# Side-chain changes in a minibinder against a Methanoplanus pathogenicity locus protein

A histidine in a surface loop marks the binding site on the pathogenicity locus protein of Methanoplanus sp. FWC-SCC4. The site also includes a pair of neighbouring tryptophans and a helical arginine. The binder is a 94-residue miniprotein, and the target sequence may represent a single domain. All structures and binding outcomes here are computed, not measured.

Target sequence: MELTDIPGVGRTIAADLREAGYSSVSDLKGEVPEDIFFKINYLHRGNVHRSFLYVLRSAVYYADNIESRCLDPELLQWWKWMDG

Starting binder: SREEEVVRRILAAMDRETPGGPEFVRLAGAVLAEALRSVDEFGEVTLSAFSADGRHSLFVQMDQNGEFNLEVDDAHVQLDREELELAVALLRRQ

In silico complex, binder last:
């Protein structure tokens, strides 16, 4: 599955993920979203919006659950993963 | 209205507290206008912006239903295309 198959992951976010070494949905499976965010933030010299972390939380959820088809459609919406 | 809520939250940066506020309002208007152009050209958008003082931020992304999901500082607001166009117009009048 391509990264852009993930809801909330378009060409910009997919490019950032590829730069950080994540080329497919399977590469995100089992990852810690915060670790991915820190890596991408480091590559972009500390100027990545926190909503990107929320997108990563949703993307890892998708990657972890797509094969079993146990997806909650609400959890594919990045704003559901905000810290508040 | 949802576009008025977005504008109000962005304009809160104009509060007399910092010189970065008016700069952020102009930046937010430009970023949201660019989001419309990005959708027209590429069919998608993810854009963000930060005020120079780091106190204010904007994130905008179009979802698979064509709705725009914004985070203005710490608040999520969803706009359809017409509402986003109105928000840009209102911000440009500031």
């Amino acid at each position: 599955m391509e990264l852009t198959d993930i809801p909330g992951v378009g060409r910009t976010i997919a490019a950032d993920l590829r730069e950080a070494g994540y080329s497919s949905v399977s590469d995100l499976k089992g990852e810690v979203p915060e670790d991915i965010f820190f890596k991408i933030n480091y590559l972009h010299r500390g100027n990545v919006h926190r909503s990107f972390l929320y997108v990563l939380r949703s993307a890892v959820y998708y990657a972890d659950n797509i094969e079993s088809r146990c997806l909650d459609p609400e959890l594919l919406q990045w704003w559901k993963w905000m810290d508040g | 209205s949802r576009e008025e809520e977005v504008v109000r939250r962005i304009l809160a940066a104009m509060d007399r507290e910092t010189p970065g506020g008016p700069e952020f309002v102009r930046l937010a208007g430009a970023v949201l206008a660019e989001a419309l152009r990005s959708v027209d050209e590429f069919g998608e958008v993810t854009l963000s912006a930060f005020s120079a003082d780091g106190r204010h931020s904007l994130f905008v992304q179009m979802d698979q239903n064509g709705e725009f999901n914004l985070e203005v500082d710490d608040a999520h607001v969803q706009l359809d295309r017409e509402e986003l166009e109105l928000a840009v117009a209102l911000l440009r009048r500031q």

In the starting model, binder residues S48, F50, S57, F59 and E71 surround target H49. Binder N69 and H76 lie against target W78 and W79, while binder F42 and E44 meet target R11. Each step alters the binder and is compared with the current lead, initially the starting design.

## 1. G21V/N69H/E71D

G21V/N69H/E71D comes out far ahead in the prediction and becomes the current lead. On strand 3, H69 keeps the contacts that asparagine made with target W78 and W79, now with an aromatic ring that may suit the indoles better. The shorter D71 retains the contact with target H49 and the hydrogen bond to target S51, but rests against W78 instead of M82. In helix 2, neither glycine nor valine at position 21 has a lasting target contact. The gain cannot be assigned to any one of the three changes.

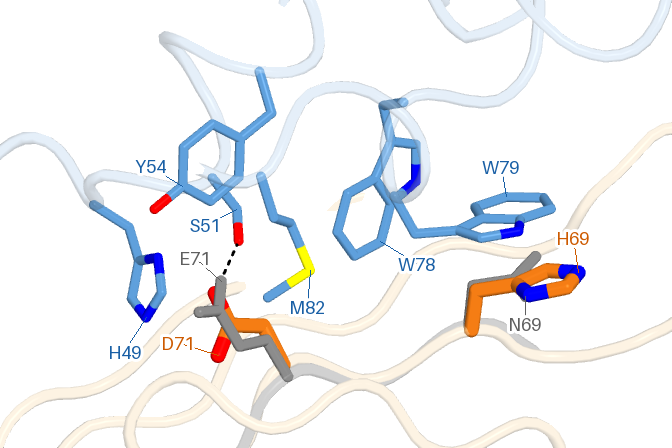
E71D and N69H are shown with target H49, S51, Y54, W78, W79 and M82, with old side chains in gray, new ones in orange and target residues in blue. Throughout, dashed lines are the polar contacts of just the one model drawn; the description keeps to bonds found in a majority of the models.

## 2. H69Y

With H69Y, predicted binding is much weaker, and the change is dropped. Histidine lies against target W78 and W79, whereas the tyrosine variant has no reliable bound arrangement. An aromatic ring alone is evidently not enough. Since asparagine and histidine both fit here, tyrosine may be too long for the space beside the tryptophans.

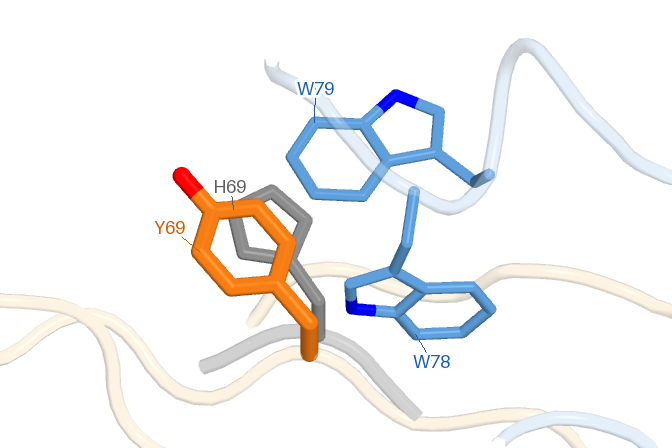
H69Y is shown beside target W78 and W79.

## 3. F42K/A49N/Q61M

The F42K/A49N/Q61M variant falls behind in the prediction and is set aside. In helix 2, lysine replaces the phenylalanine contact with target R11 by a backbone hydrogen bond, and brings a positive charge near the arginine. Binder position 49, on strand 1, loses its marginal contact with target H49. On strand 2, M61 still touches target G8 but cannot reproduce the glutamine's hydrogen bonds to the G8 backbone and to target W78. Those lost bonds are a plausible cost, although no change is tested separately.

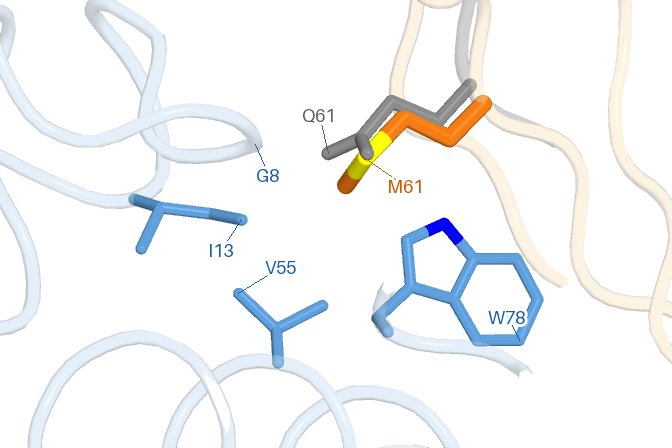
Q61M is shown with target G8, I13, V55 and W78.

## 4. D73N

D73N is predicted to be tolerated, with essentially no change, so the current lead keeps aspartate. Neither side chain at this loop position makes sustained contact with the target, which may be why removing the charge matters little. Elsewhere, binder E44 loses its contact with target G10 at no evident cost.

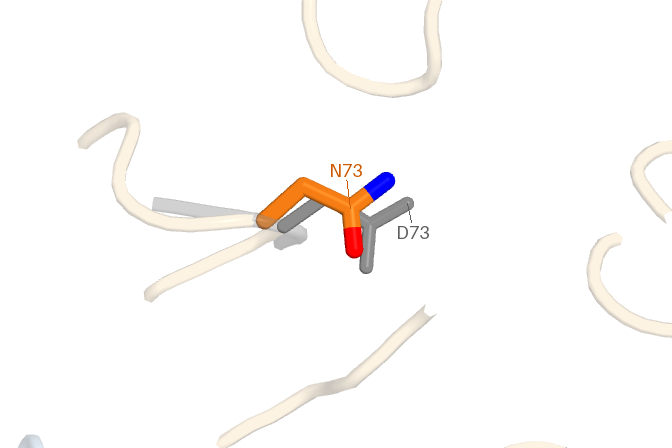
D73N is shown with no target residue near enough to be drawn.

## 5. F50H/S57F/H69M

Together, F50H/S57F/H69M are predicted to destabilize the complex severely and are not retained. In the current lead, F50 on strand 1 lies against target N47 and H49, S57 on strand 2 hydrogen-bonds to H49, and H69 meets the target tryptophans. The variant cannot be placed on the target with confidence, so its contacts are unknown. Crowding by F57 and loss of the rings of F50 and H69 are all possible causes.

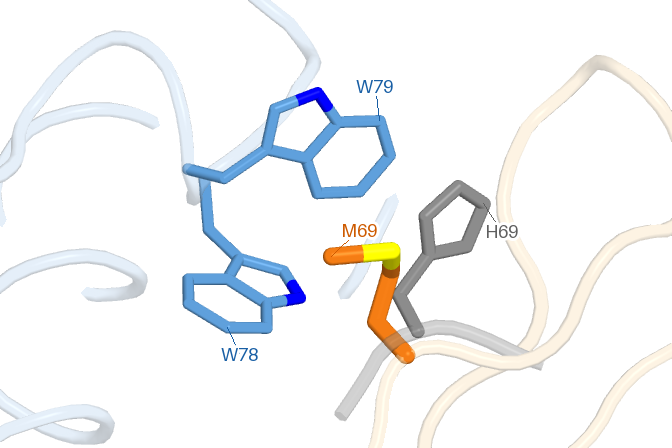
H69M is shown next to target W78 and W79.

## 6. S38E

S38E makes predicted binding stronger and joins the current lead. Serine at this helix 2 position only grazes target R11, while the longer, negatively charged glutamate forms a salt bridge with it. Binder E44 already pairs with the same arginine, whose guanidinium group can engage more than one carboxylate. The added salt bridge is the likely source of the gain.

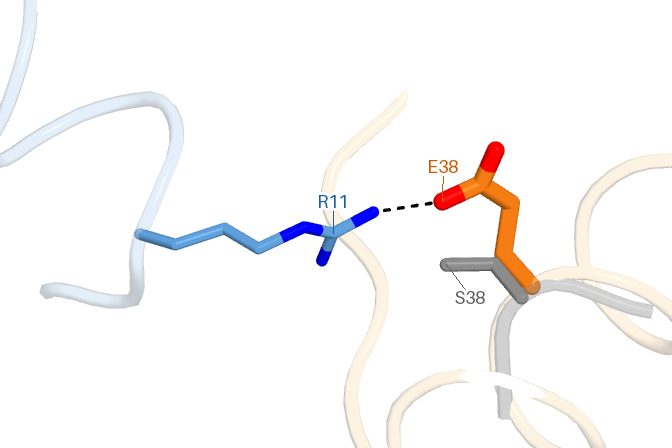
S38E is shown with target R11.

## 7. L58K

L58K is predicted to be highly damaging, and leucine stays. Both residues make only glancing contact with target H49, so the interface contacts do not explain the loss. Side chains alternate along a strand, and with binder S57 and F59 facing the target, position 58 probably points into the binder's core. A buried charge there could disturb the sheet.

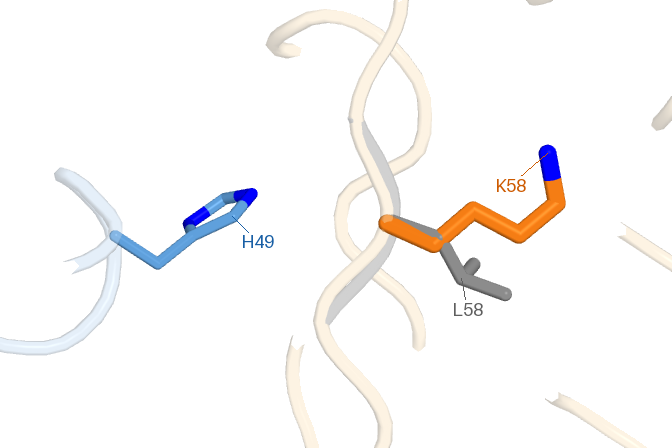
L58K is shown near target H49.

## 8. F50Q/F59A/H69S

F50Q/F59A/H69S comes out far behind in the prediction and is discarded. The changes remove rings from three strands: F50 against target H49, F59 against target H49, S51 and W78, and H69 against target W78 and W79. No dependable complex emerges for the variant. Smaller or more polar replacements probably leave too little surface to cover the target's rings, though their separate effects are unresolved.

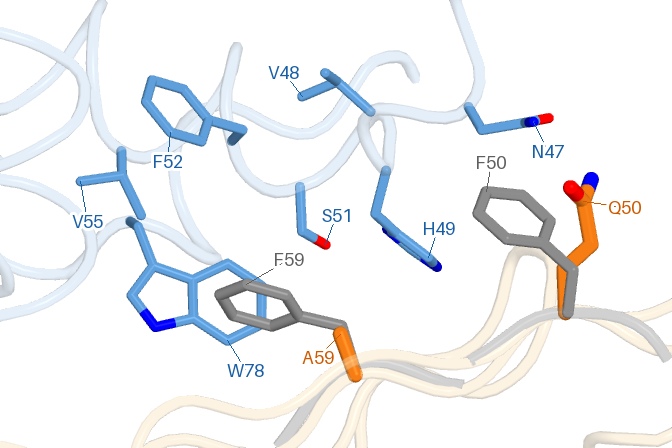
F59A and F50Q are shown with target N47, V48, H49, S51, F52, V55 and W78, with the variant overlaid on the earlier design's pose.

## 9. L58A

Predicted binding is weaker with L58A, which is not carried forward. Alanine brushes target H49 just as leucine does, so contacts again offer no explanation. The penalty is smaller than for lysine. That order fits a structural role for L58, in which a cavity in the binder's core would cost less than a buried charge.

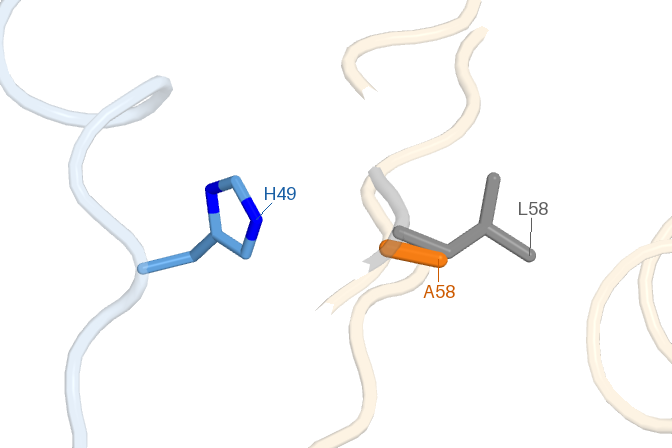
L58A is shown near target H49.

## 10. L90A

L90A is predicted to be advantageous and enters the current lead. Position 90 lies in helix 3, where neither leucine nor alanine has a persistent contact with the target. Alanine favors helices and might influence the fold indirectly, but the contacts do not account for the improvement.

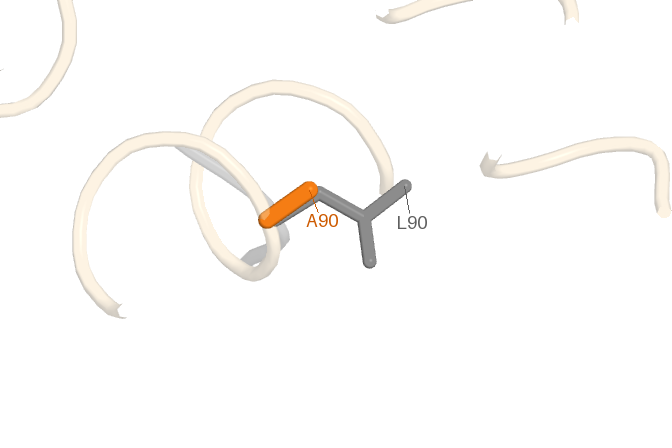
L90A is shown with no target residue within drawing range.

## 11. E44R

E44R is predicted to destabilize the complex greatly, so glutamate remains. From its loop, E44 lies against target G10 and R11, hydrogen-bonds to the R11 backbone and forms a salt bridge with its side chain. Arginine instead puts a positive charge close to R11. The binder also loses the E38 salt bridge, the F42 contact with R11 and the T46 contact with target I13. Repulsion appears to loosen this whole edge of the interface.

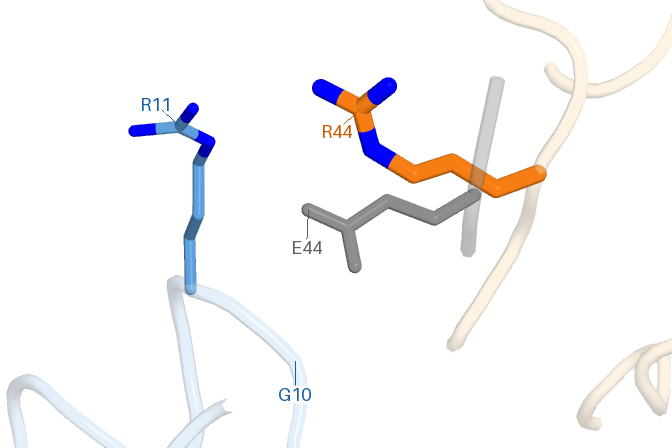
E44R is shown with target G10 and R11.

## 12. S48Q/F59T/A75G

For S48Q/F59T/A75G, predicted binding is far weaker, and the current lead stands. Beforehand, S48 on strand 1 sits against target H49, F59 spans target H49, S51 and W78, and A75 on strand 4 just reaches target M82. The variant's position on the target is too uncertain to assign contacts. As in step 8, loss of F59 accompanies a large decline, but a bulkier Q48 or a more flexible G75 could also contribute.

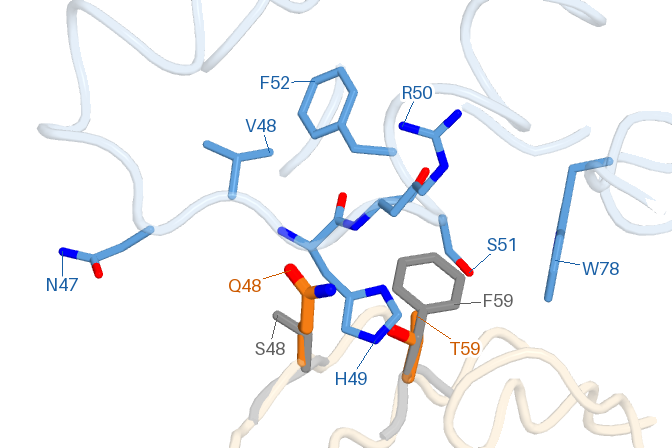
F59T and S48Q are shown with target N47, V48, H49, R50, S51, F52 and W78, with the variant superimposed on the earlier design's pose.

## 13. S57D/D74T/H76M

S57D/D74T/H76M lands far behind in the prediction and is not adopted. D57 preserves a hydrogen bond to target H49, rests against that residue and forms a salt bridge with target R50, as binder D71 now does too. Loop residue 74 trades faint contacts with target Y54 and M82 for contact with R50. On strand 4, M76 reaches target W78, W79 and M82, where histidine met only W79. Binder H69, however, loses W78.

The added contacts do not explain the decline. They may reflect a less favorable seating of the sheet, or charges buried at a cost.

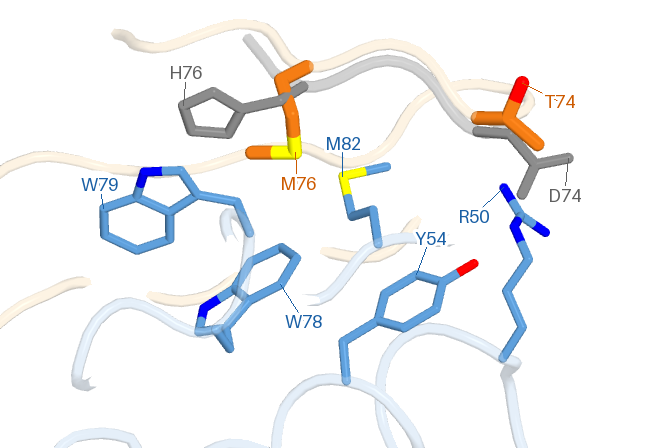
H76M and D74T are shown with target R50, Y54, W78, W79 and M82.

## 14. S57V

S57V is predicted to be very damaging and is dropped. Valine touches target H49 but has no hydroxyl to supply serine's hydrogen bond. A backbone hydrogen bond from binder L58 to H49 appears, yet does not compensate. This suggests that the histidine prefers a small polar partner at position 57.

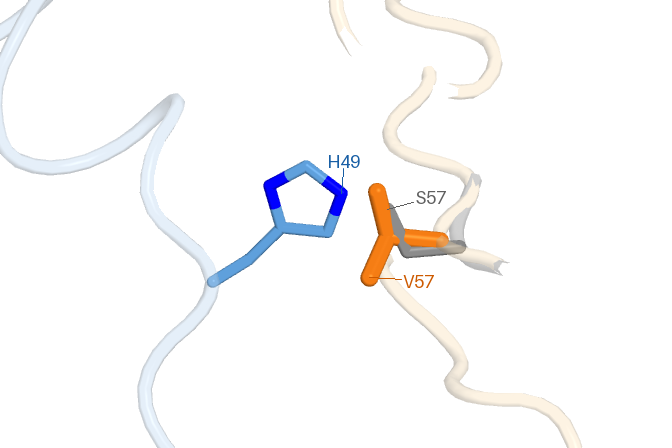
S57V is shown beside target H49.

## 15. E38D/F50R/D71E

The combination E38D/F50R/D71E leaves predicted binding much weaker and is not kept. It alters the E38 salt bridge to target R11, the F50 contacts with target V48 and H49, and the D71 contacts with target H49, S51 and W78. No trustworthy bound model results. D38 may be too short for the salt bridge, and R50 on the binder replaces a hydrophobic ring with a charge. E71 was compatible with a modelled complex in the starting design, so it seems less likely to be the sole cause.

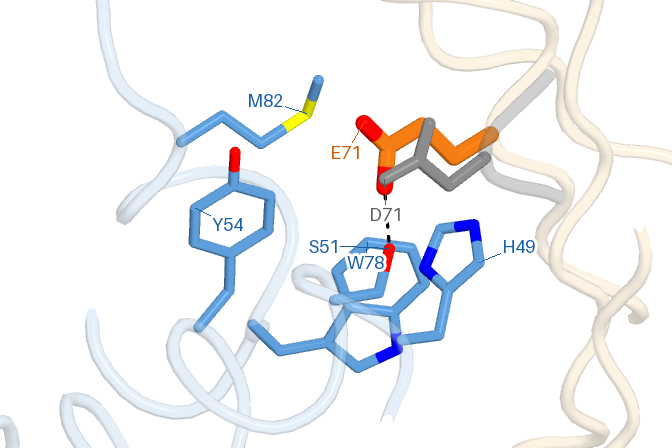
D71E is shown with target H49, S51, Y54, W78 and M82.

## 16. S57M

S57M is predicted to destabilize the complex sharply, and serine is retained. Like valine, methionine exchanges the hydrogen bond to target H49 for simple contact, and the binder's L58 backbone bonds to H49 instead. Binder H76 gains target M82, while binder E44 loses target G10. Branched and flexible nonpolar side chains thus both fare poorly. Because the aspartate variant kept a hydrogen bond and also fell behind, albeit with other changes, small size or neutrality may matter too.

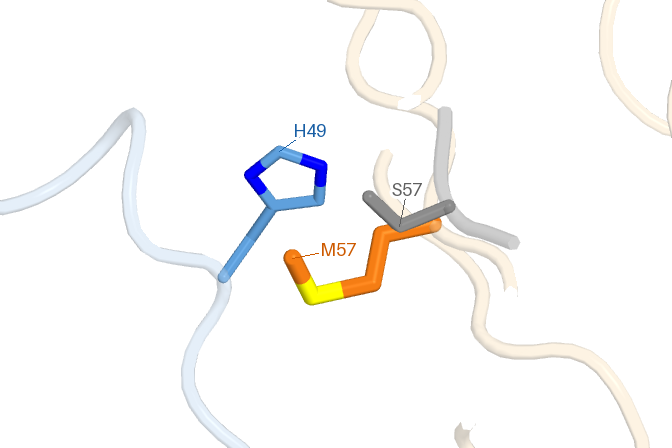
S57M is shown beside target H49.

## The final design

The best design is the one reached in step 10, carrying G21V/S38E/N69H/E71D/L90A. Its predicted binding is far stronger than that of the starting design, and its interface is modelled with confidence.

Final binder: SREEEVVRRILAAMDRETPGVPEFVRLAGAVLAEALREVDEFGEVTLSAFSADGRHSLFVQMDQNGEFHLDVDDAHVQLDREELELAVAALRRQ

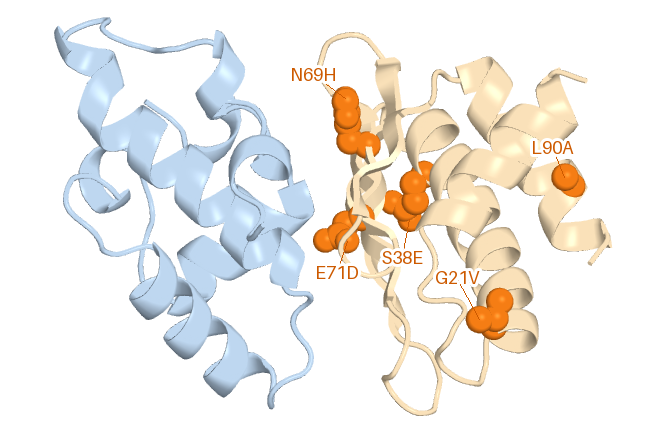
The whole final complex is shown with the target in pale blue, the binder in pale orange and side chains that differ from the start as orange spheres.

## What the predictions favor

At target R11, the predictions favor glutamates at binder positions 38 and 44, with F42 alongside and T46 against target I13. A positive charge at position 44 is strongly disfavored.

Around target H49, they favor a small hydrogen-bonding serine at binder position 57 and disfavor nonpolar replacements. Binder S48, F50 and F59 complete this enclosure. Every variant lacking either phenylalanine falls far behind, although each carries other changes.

At target W78 and W79, the preferred design presents the compact rings of H69 and H76, and tyrosine at position 69 is best avoided. Binder Q61 hydrogen-bonds to target G8 and W78, and binder D71 to target S51. Support for H69 over asparagine, and for Q61, D71 and H76, comes from combined changes only.

Away from the main contacts, the predictions favor leucine at binder position 58, probably to support the sheet, and alanine at position 90, for reasons the contacts leave open.